Sequence changes in a minibinder against a Kutzneria immunity protein

The target was immunity protein 50 of a polymorphic toxin system from Kutzneria.

Target sequence, which may cover only one domain: MSELWSSDRSFHPMQFTVSHSRLVLRGFGDSTEDYIDVEFIGVDRMELSRIMSGGIVLRTVETHEGYRPRESPRALLQVEIEWPGGVGFVAAQLVRVIRHSAGGVDPELVLVEPERAE

Starting sequence of the 79-residue binder: EFKIDDPPIFSEDDEVRFIVDGDKLILKVNKDGEEETKTLDLDSKEEESVPIIINEDGEKFKYHLTVKNGRFILDIKRV

The two are predicted to dock like this:
């Protein structure tokens, strides 16, 4: 079990797209132009609330109750998402954290896991 | 077209999205330029499920979406 990243913002699922099995969780700051995206690619399973209020912590875990990893040519991350009201879960090939700032600043890649050269 | 007892089948060329908007979960499919939607209430106290099947490179994957009490679960299994 290892902490990947945390934020004091509330997050909610914005979108899941079947192409690349892409999930976006978004946490708004003071304006709708100031937001952080937590993006999962290659999602095998997700269990999320529509809102995760009061800050989140992302942790890699080796097991999650009720999840049996299927066989895969690539290892999957098992990520628990903790907030004061509960725990969510995403199994995916990759997670990225991207910060968007108001004022036309380019988005910042804050984290990618696993960190790997393509 | 989103019948529970006869899951619709889509291909990798179809744009299929699951969108959370407030207390609604919206399944959008864009097939050949035509958009169809299915909307579920995330705050439903009874379990609601929507299965769909996606063909991807000759393999079929069942996407099983379940909503209840402000949560949703998406489980993906090869068929």
């Amino acid at each position: 079990m290892s902490e990947l990243w945390s934020s004091d913002r509330s997050f909610h699922p914005m979108q899941f797209t079947v192409s690349h099995s892409r999930l976006v969780l978004r946490g708004f700051g003071d304006s709708t132009e100031d937001y952080i995206d937590v993006e999962f690619i290659g999602v095998d399973r997700m269990e999320l609330s529509r809102i995760m209020s009061g800050g989140i912590v992302l942790r890699t875990v080796e097991t999650h109750e009720g999840y049996r990893p299927r066989e895969s040519p690539r290892a999957l991350l098992q990520v628990e998402i903790e907030w004061p009201g509960g725990v969510g879960f995403v199994a995916a090939q990759l997670v990225r954290v991207i910060r968007h700032s108001a004022g036309g600043v380019d988005p910042e890649l804050v984290l990618v896991e696993p960190e790997r050269a393509e | 077209e989103f019948k529970i007892d006869d899951p619709p089948i889509f291909s990798e060329d179809d744009e299929v999205r699951f969108i959370v908007d407030g207390d609604k979960l919206i399944l959008k499919v864009n097939k050949d330029g035509e958009e169809e939607t299915k909307t579920l209430d995330l705050d439903s106290k009874e379990e609601e499920s929507v299965p769909i099947i996606i063909n991807e490179d000759g393999e079929k994957f069942k996407y099983h979406l379940t909503v209840k009490n402000g949560r949703f679960i998406l489980d993906i299994k090869r068929v």

All structures and effects on binding described here were predicted by computation, and none was measured.

1. Arg17His, in the binder's second strand, ranked lower than the starting design. The arginine had rested against target Thr17, whereas the histidine variant could not be placed reliably on the target. The shorter side chain may have suited that surface less well, but there were no new contacts to confirm this. The starting design remained the template, the design on which the next change was made.

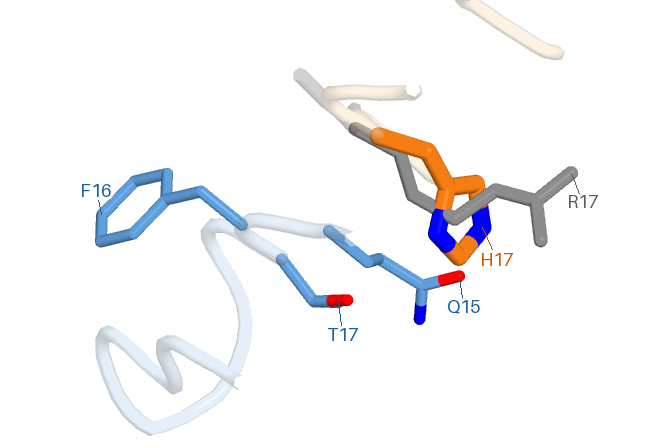
Arg17His beside target Gln15, Phe16 and Thr17, with the variant laid onto the template's pose and the old side chain in gray, the new one in orange and target residues in blue. Only one of the repeated predictions is pictured each time, with dashes for its possible hydrogen bonds; the text counts only contacts that most of the models share.

2. Phe61Tyr and Ile76Pro together came out behind in the prediction and were dropped. Binder Phe61 had only grazed target Arg70, while Ile76, in the seventh strand, had packed against target Asp44 and shared a backbone hydrogen bond with it. The variant had no dependable binding mode. Proline lacks an amide hydrogen and fits poorly in strands, making it the likelier cause, although the changes were not separated.

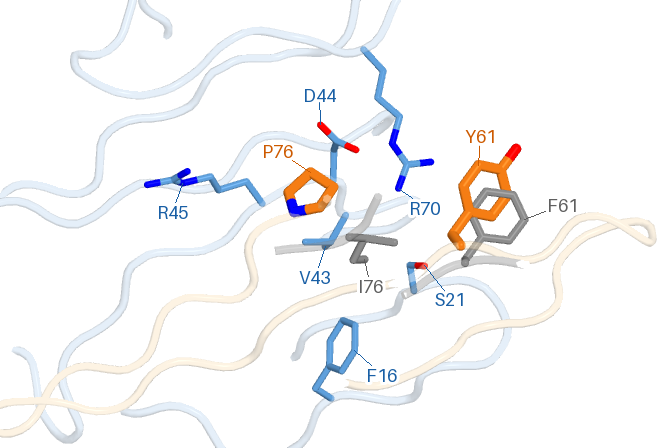
Ile76Pro and Phe61Tyr, with target residues including Val43, Asp44 and Arg70.

3. The variant combining Phe72Leu, Leu74Phe and Ile76Tyr ranked lower, leaving the template unchanged. These positions lined one face of the binder's seventh strand, where Phe72 had met target Pro13, Met46 and Leu48, Leu74 had met target Phe16 and Met46, and Ile76 had met target Asp44. The new complex was too uncertain to interpret. Redistributing bulk along the strand may have spoiled its fit to this largely nonpolar patch.

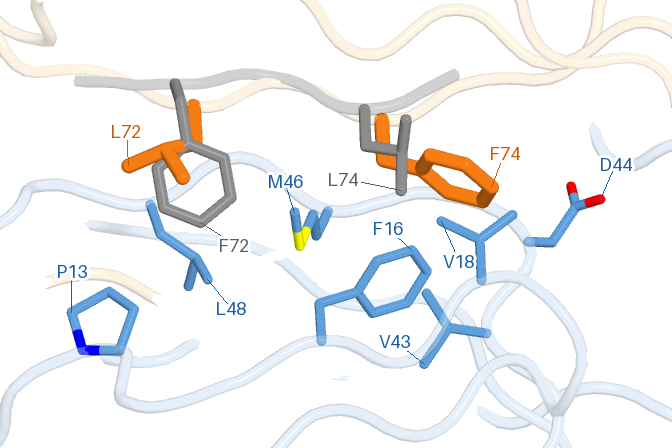
Phe72Leu and Leu74Phe, with target residues including Pro13, Phe16, Met46 and Leu48.

4. With Asp43Trp, the binder came out behind the template, and the change was discarded. The aspartate, in a binder loop, had formed a salt bridge with target Arg50. No trustworthy placement emerged for the variant. One possibility was that the large, rigid indole ring was hard to accommodate in this loop.

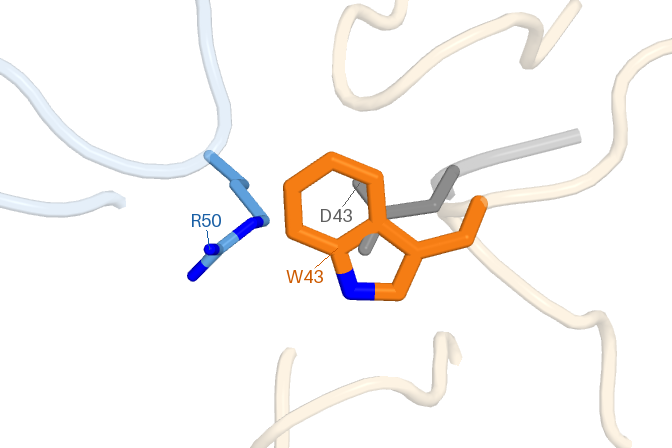
Asp43Trp beside target Arg50.

5. Phe18Leu, Leu42Arg and Phe61Tyr ranked lower as a set and were not kept. Binder Phe18, in the second strand, had joined target Phe16 through both packing and a backbone hydrogen bond. Loop residue Leu42 had lain against target Arg50, and Phe61 had brushed target Arg70. The variant's position on the target was unresolved. Loss of the aromatic ring or repulsion between the two arginines could each have contributed.

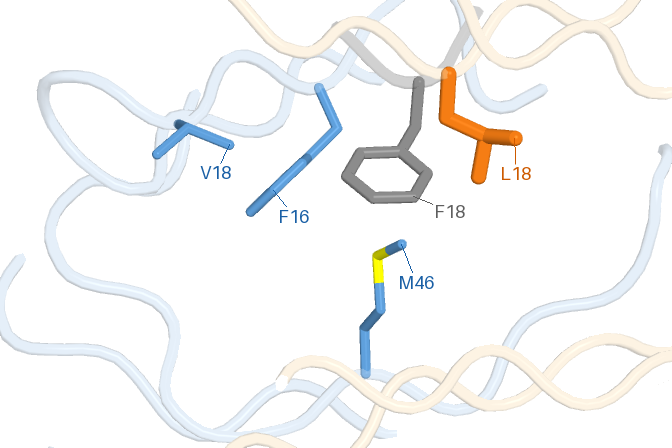
Phe18Leu with target Phe16, Val18 and Met46.

6. The single change Leu74Lys came out behind, so the template kept its leucine. That residue had packed against target Phe16 and Met46 while pairing with the Met46 backbone. The lysine variant yielded no credible complex, probably because burying a charged amino group among nonpolar side chains is costly.

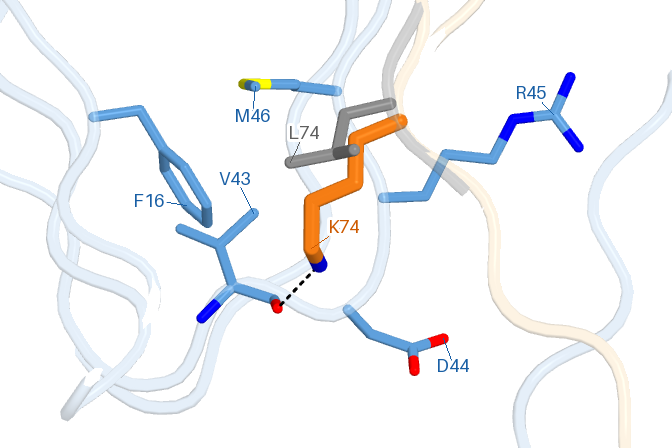
Leu74Lys with target Phe16 and the stretch from Val43 to Met46.

7. Arg17Glu ranked far higher and became the new template. Glutamate lay against target Thr17 just as arginine had, so the contacts did not explain the gain. A negative charge may have better complemented a target site containing Arg45, Arg50 and Arg70, or may have favored the binder's own strand. Simply removing arginine seemed insufficient, given the result with histidine.

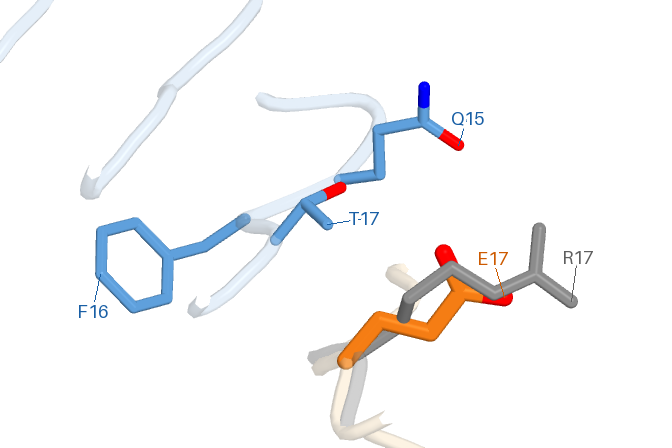
Arg17Glu beside target Gln15, Phe16 and Thr17.

8. Pairing Phe18Asn with Asp43Ile put the variant far behind in the prediction, and neither change was retained. The pair removed the binder ring that had met target Phe16 and the carboxylate that had paired with target Arg50, and the binder could no longer be positioned with confidence. A small polar asparagine plausibly made a poor partner for a phenyl ring, though its share of the loss was not isolated.

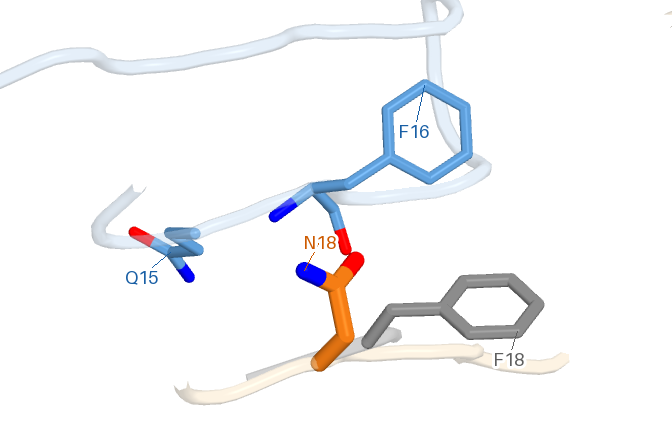
Phe18Asn with target Gln15 and Phe16.

9. Gly22Gln with Ile73Leu ranked about level with the template, which stayed in place. At binder loop position 22, glutamine made only glancing contact with target Arg50, as glycine had. In the seventh strand, Leu73 preserved the isoleucine's packing against target Glu47 and also reached target Arg45. The added contact brought no evident net benefit.

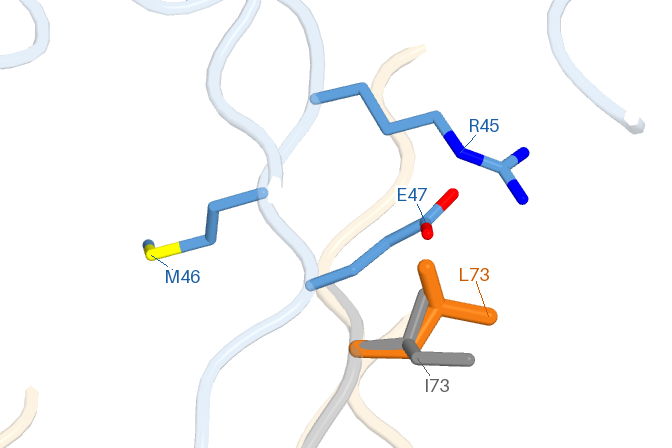
Ile73Leu with target Arg45, Met46 and Glu47.

10. The variant carrying Asp43Leu and Glu56Lys came out ahead, and both changes entered the template. Binder residue 43 exchanged its salt bridge with target Arg50 for packing against the same residue, whose methylene groups offer a surface suited to leucine. In the binder's fifth strand, residue 56 only skimmed target Val18 before and after. The new packing, the altered charge or both may have been responsible.

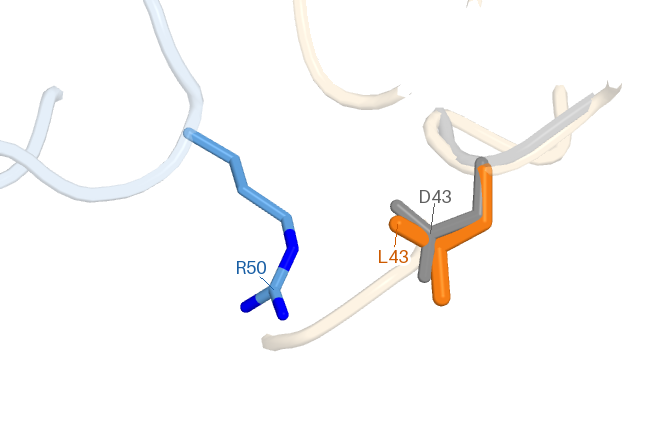
Asp43Leu beside target Arg50.

11. Glu17Trp, Leu43Glu and Arg71Asn together ranked lower and were set aside. Binder Trp17 still lay against target Thr17, and Glu43 restored a salt bridge to target Arg50. In the seventh strand, Arg71 had formed a salt bridge with target Glu47 and a hydrogen bond to the backbone of target Val87; the shorter asparagine made neither and scarcely reached target Leu48 and Ser49. Those losses may have mattered, but the variant also replaced two previously adopted residues.

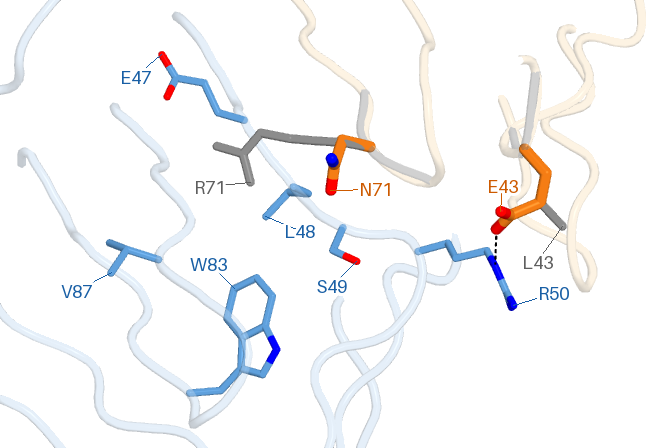
Arg71Asn and Leu43Glu, with target residues including Glu47, Ser49, Arg50 and Val87.

12. Gly70Met plus Leu74Met fell far behind the template and was not carried forward. Binder Met70, in a loop, kept the backbone hydrogen bond to target Arg50 and added packing there, while Met74 reproduced the leucine's contacts with target Phe16 and Met46. Elsewhere, binder Val20 gained contact with target Met14, but Leu43 lost target Arg50 and Arg71 lost its bond to target Val87. The methionines may thus have been accommodated at the expense of neighboring interactions.

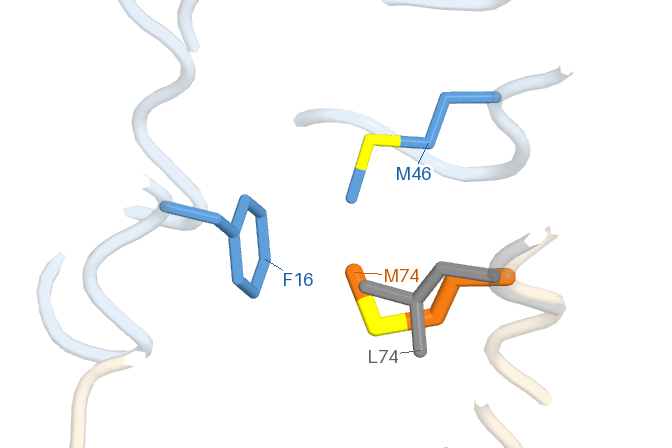
Leu74Met with target Phe16 and Met46.

13. Three loop changes, Gly22Thr, Asp23Thr and Gly70Ser, left the ranking essentially unchanged and were not adopted. All lay near target Arg50. Binder Asp23 had formed a salt bridge with it in the template, whereas Thr23 made only marginal contact. Thr22 gained a hydrogen bond to the arginine through its own backbone, and Ser70 added packing while keeping the existing backbone bond. These gains and losses may have offset one another.

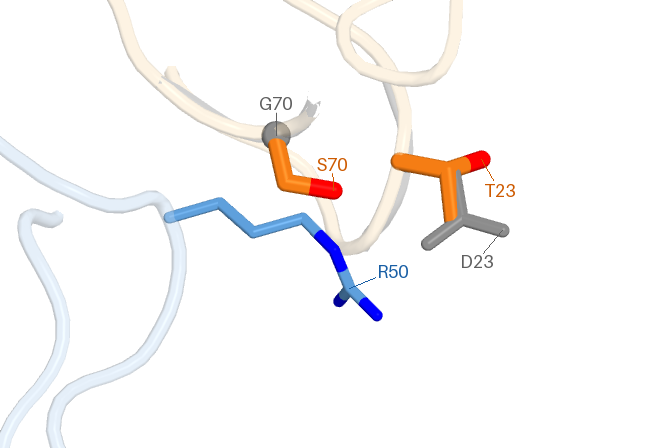
Gly70Ser and Asp23Thr beside target Arg50.

14. Asp23Ile and Arg71Ile came out behind in combination, and the template stood. Binder Ile23 gave up the salt bridge to target Arg50 and hardly touched it. Ile71 rested on target Ser49 but could not replace the arginine's polar bonds to target Glu47 and Val87. Although binder Val20 gained packing against target Met14, the result suggested that at least one of the two charged side chains was useful.

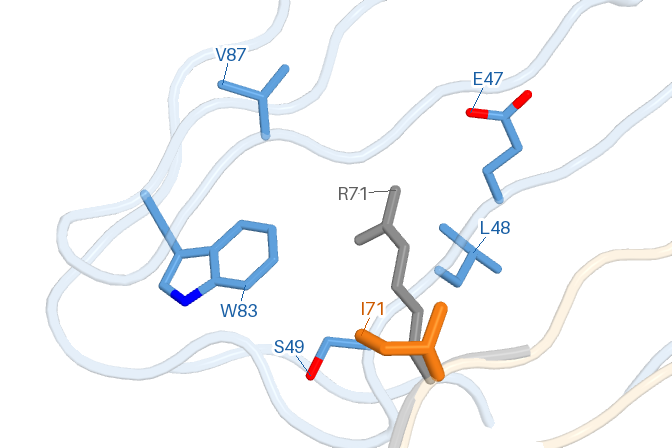
Arg71Ile, with target residues including Glu47, Ser49 and Val87.

15. Phe72Leu and Leu74Phe, this time with Ile76 intact, ranked lower and were dropped. Both positions kept their backbone hydrogen bonds, but binder Leu72 lost the ring's packing against target Pro13, Met46 and Leu48. Phe74 additionally reached target Val43, and Val20 gained packing on target Met14. Meanwhile, binder Arg71 lost its bond to target Val87, and Ile73 and Ile76 stopped packing against target Glu47 and Asp44, respectively. Moving the ring appeared to loosen the fit along the seventh strand.

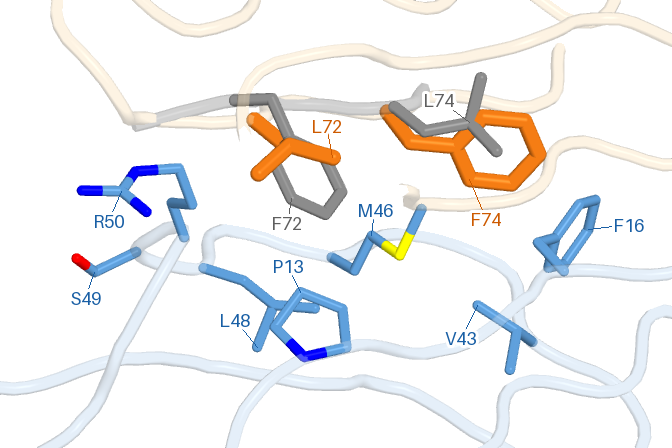
Leu74Phe and Phe72Leu, with target residues including Pro13, Phe16, Val43, Met46 and Leu48.

16. Phe18Tyr, Pro51Ser and Ile73Val ranked higher together, and all three joined the template. Binder Tyr18 retained the packing and backbone bond with target Phe16, Val73 still lay against target Glu47, and residue 51 had no consistent target contact in either form. The contacts therefore offered no explanation. Removing a proline from the fifth strand may have helped the binder's fold, and tyrosine and valine both suit strands, but no single change could be credited.

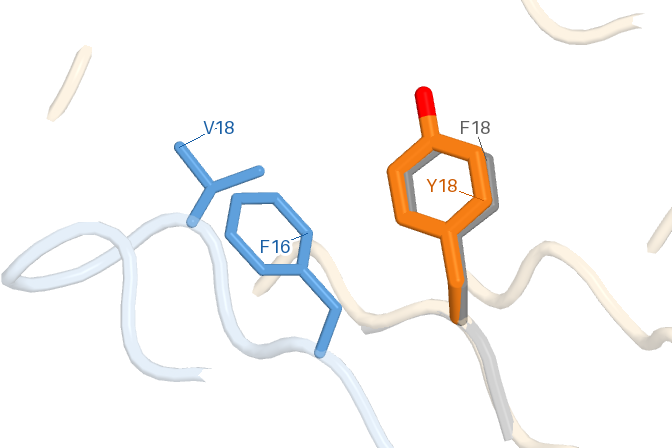
Phe18Tyr with target Phe16 and Val18.

17. With Leu42Arg and Tyr63Phe, the variant came out far behind, and the template was retained. Binder Leu42 had packed against target Arg50, and Tyr63, in the sixth strand, against target Phe16 and Val18. The prediction settled on no reliable arrangement of the two chains. As in variant 5, a positive charge near target Arg50 may have been unfavorable, although loss of the tyrosine hydroxyl could also have mattered.

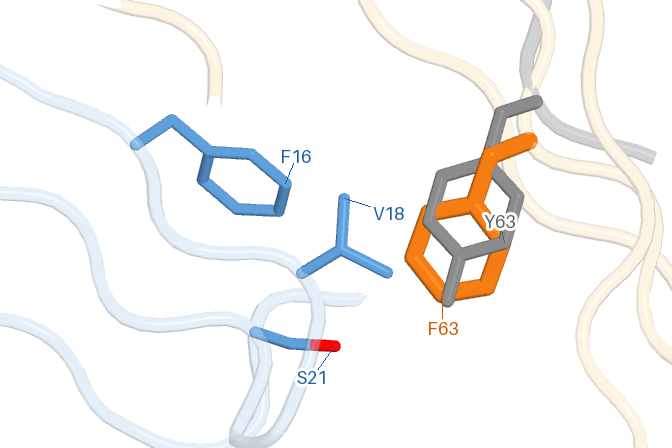
Tyr63Phe with target Phe16, Val18 and Ser21.

The best design overall was variant 16, which ranked far higher than the starting design and had a confidently predicted interface. It carried Arg17Glu, Phe18Tyr, Asp43Leu, Pro51Ser, Glu56Lys and Ile73Val.

Final sequence: EFKIDDPPIFSEDDEVEYIVDGDKLILKVNKDGEEETKTLDLLSKEEESVSIIINKDGEKFKYHLTVKNGRFVLDIKRV

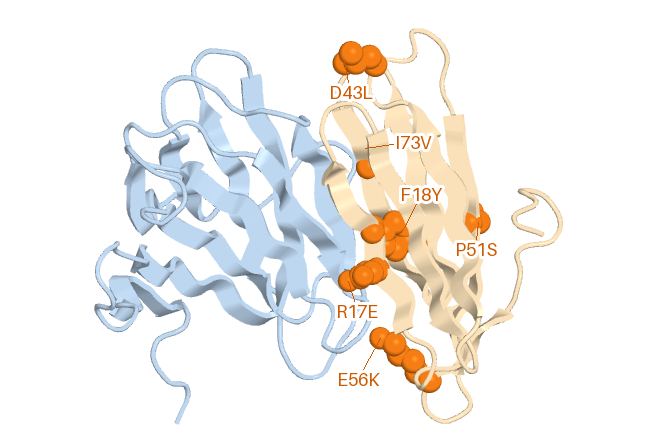
The whole final complex, with the target in pale blue, the binder in pale orange and side chains that differ from the start as orange spheres.

The predictions favored a binder that paired its backbone with two stretches of the target. Binder Val16, Tyr18 and Val20 bonded to target Val18, Phe16 and Met14, respectively, while binder Gly70, Phe72, Leu74 and Ile76 bonded to target Arg50, Leu48, Met46 and Asp44. Nonpolar and aromatic side chains covered target Pro13, Phe16, Val18, Met46 and Leu48. The preferred binder pattern was an aromatic ring at 18, phenylalanine at 72, leucine at 74 and isoleucine at 76, supported by Tyr63 and the unvaried valines at 16 and 20.

Around this core, glutamate at binder position 17 was the only change that improved predicted binding on its own. Target Arg50 was met by binder Leu42, Leu43 and Asp23, although a set of small polar residues at 22, 23 and 70 served about equally well. Binder Asp75 paired with target Arg45, and a branched nonpolar residue at 73 lay against target Glu47. Arginine appeared preferable at binder position 71, where in the final complex it met target Ser49 and the Val87 backbone without the earlier salt bridge.

The predictions disfavored histidine at binder position 17, tryptophan at 43 and lysine at 74, each tested alone. On the weaker evidence of combined changes, they also argued against removing the ring at 18, placing arginine at 42, shortening residue 71, exchanging the side chains at 72 and 74, putting methionine at both 70 and 74, and introducing proline at 76.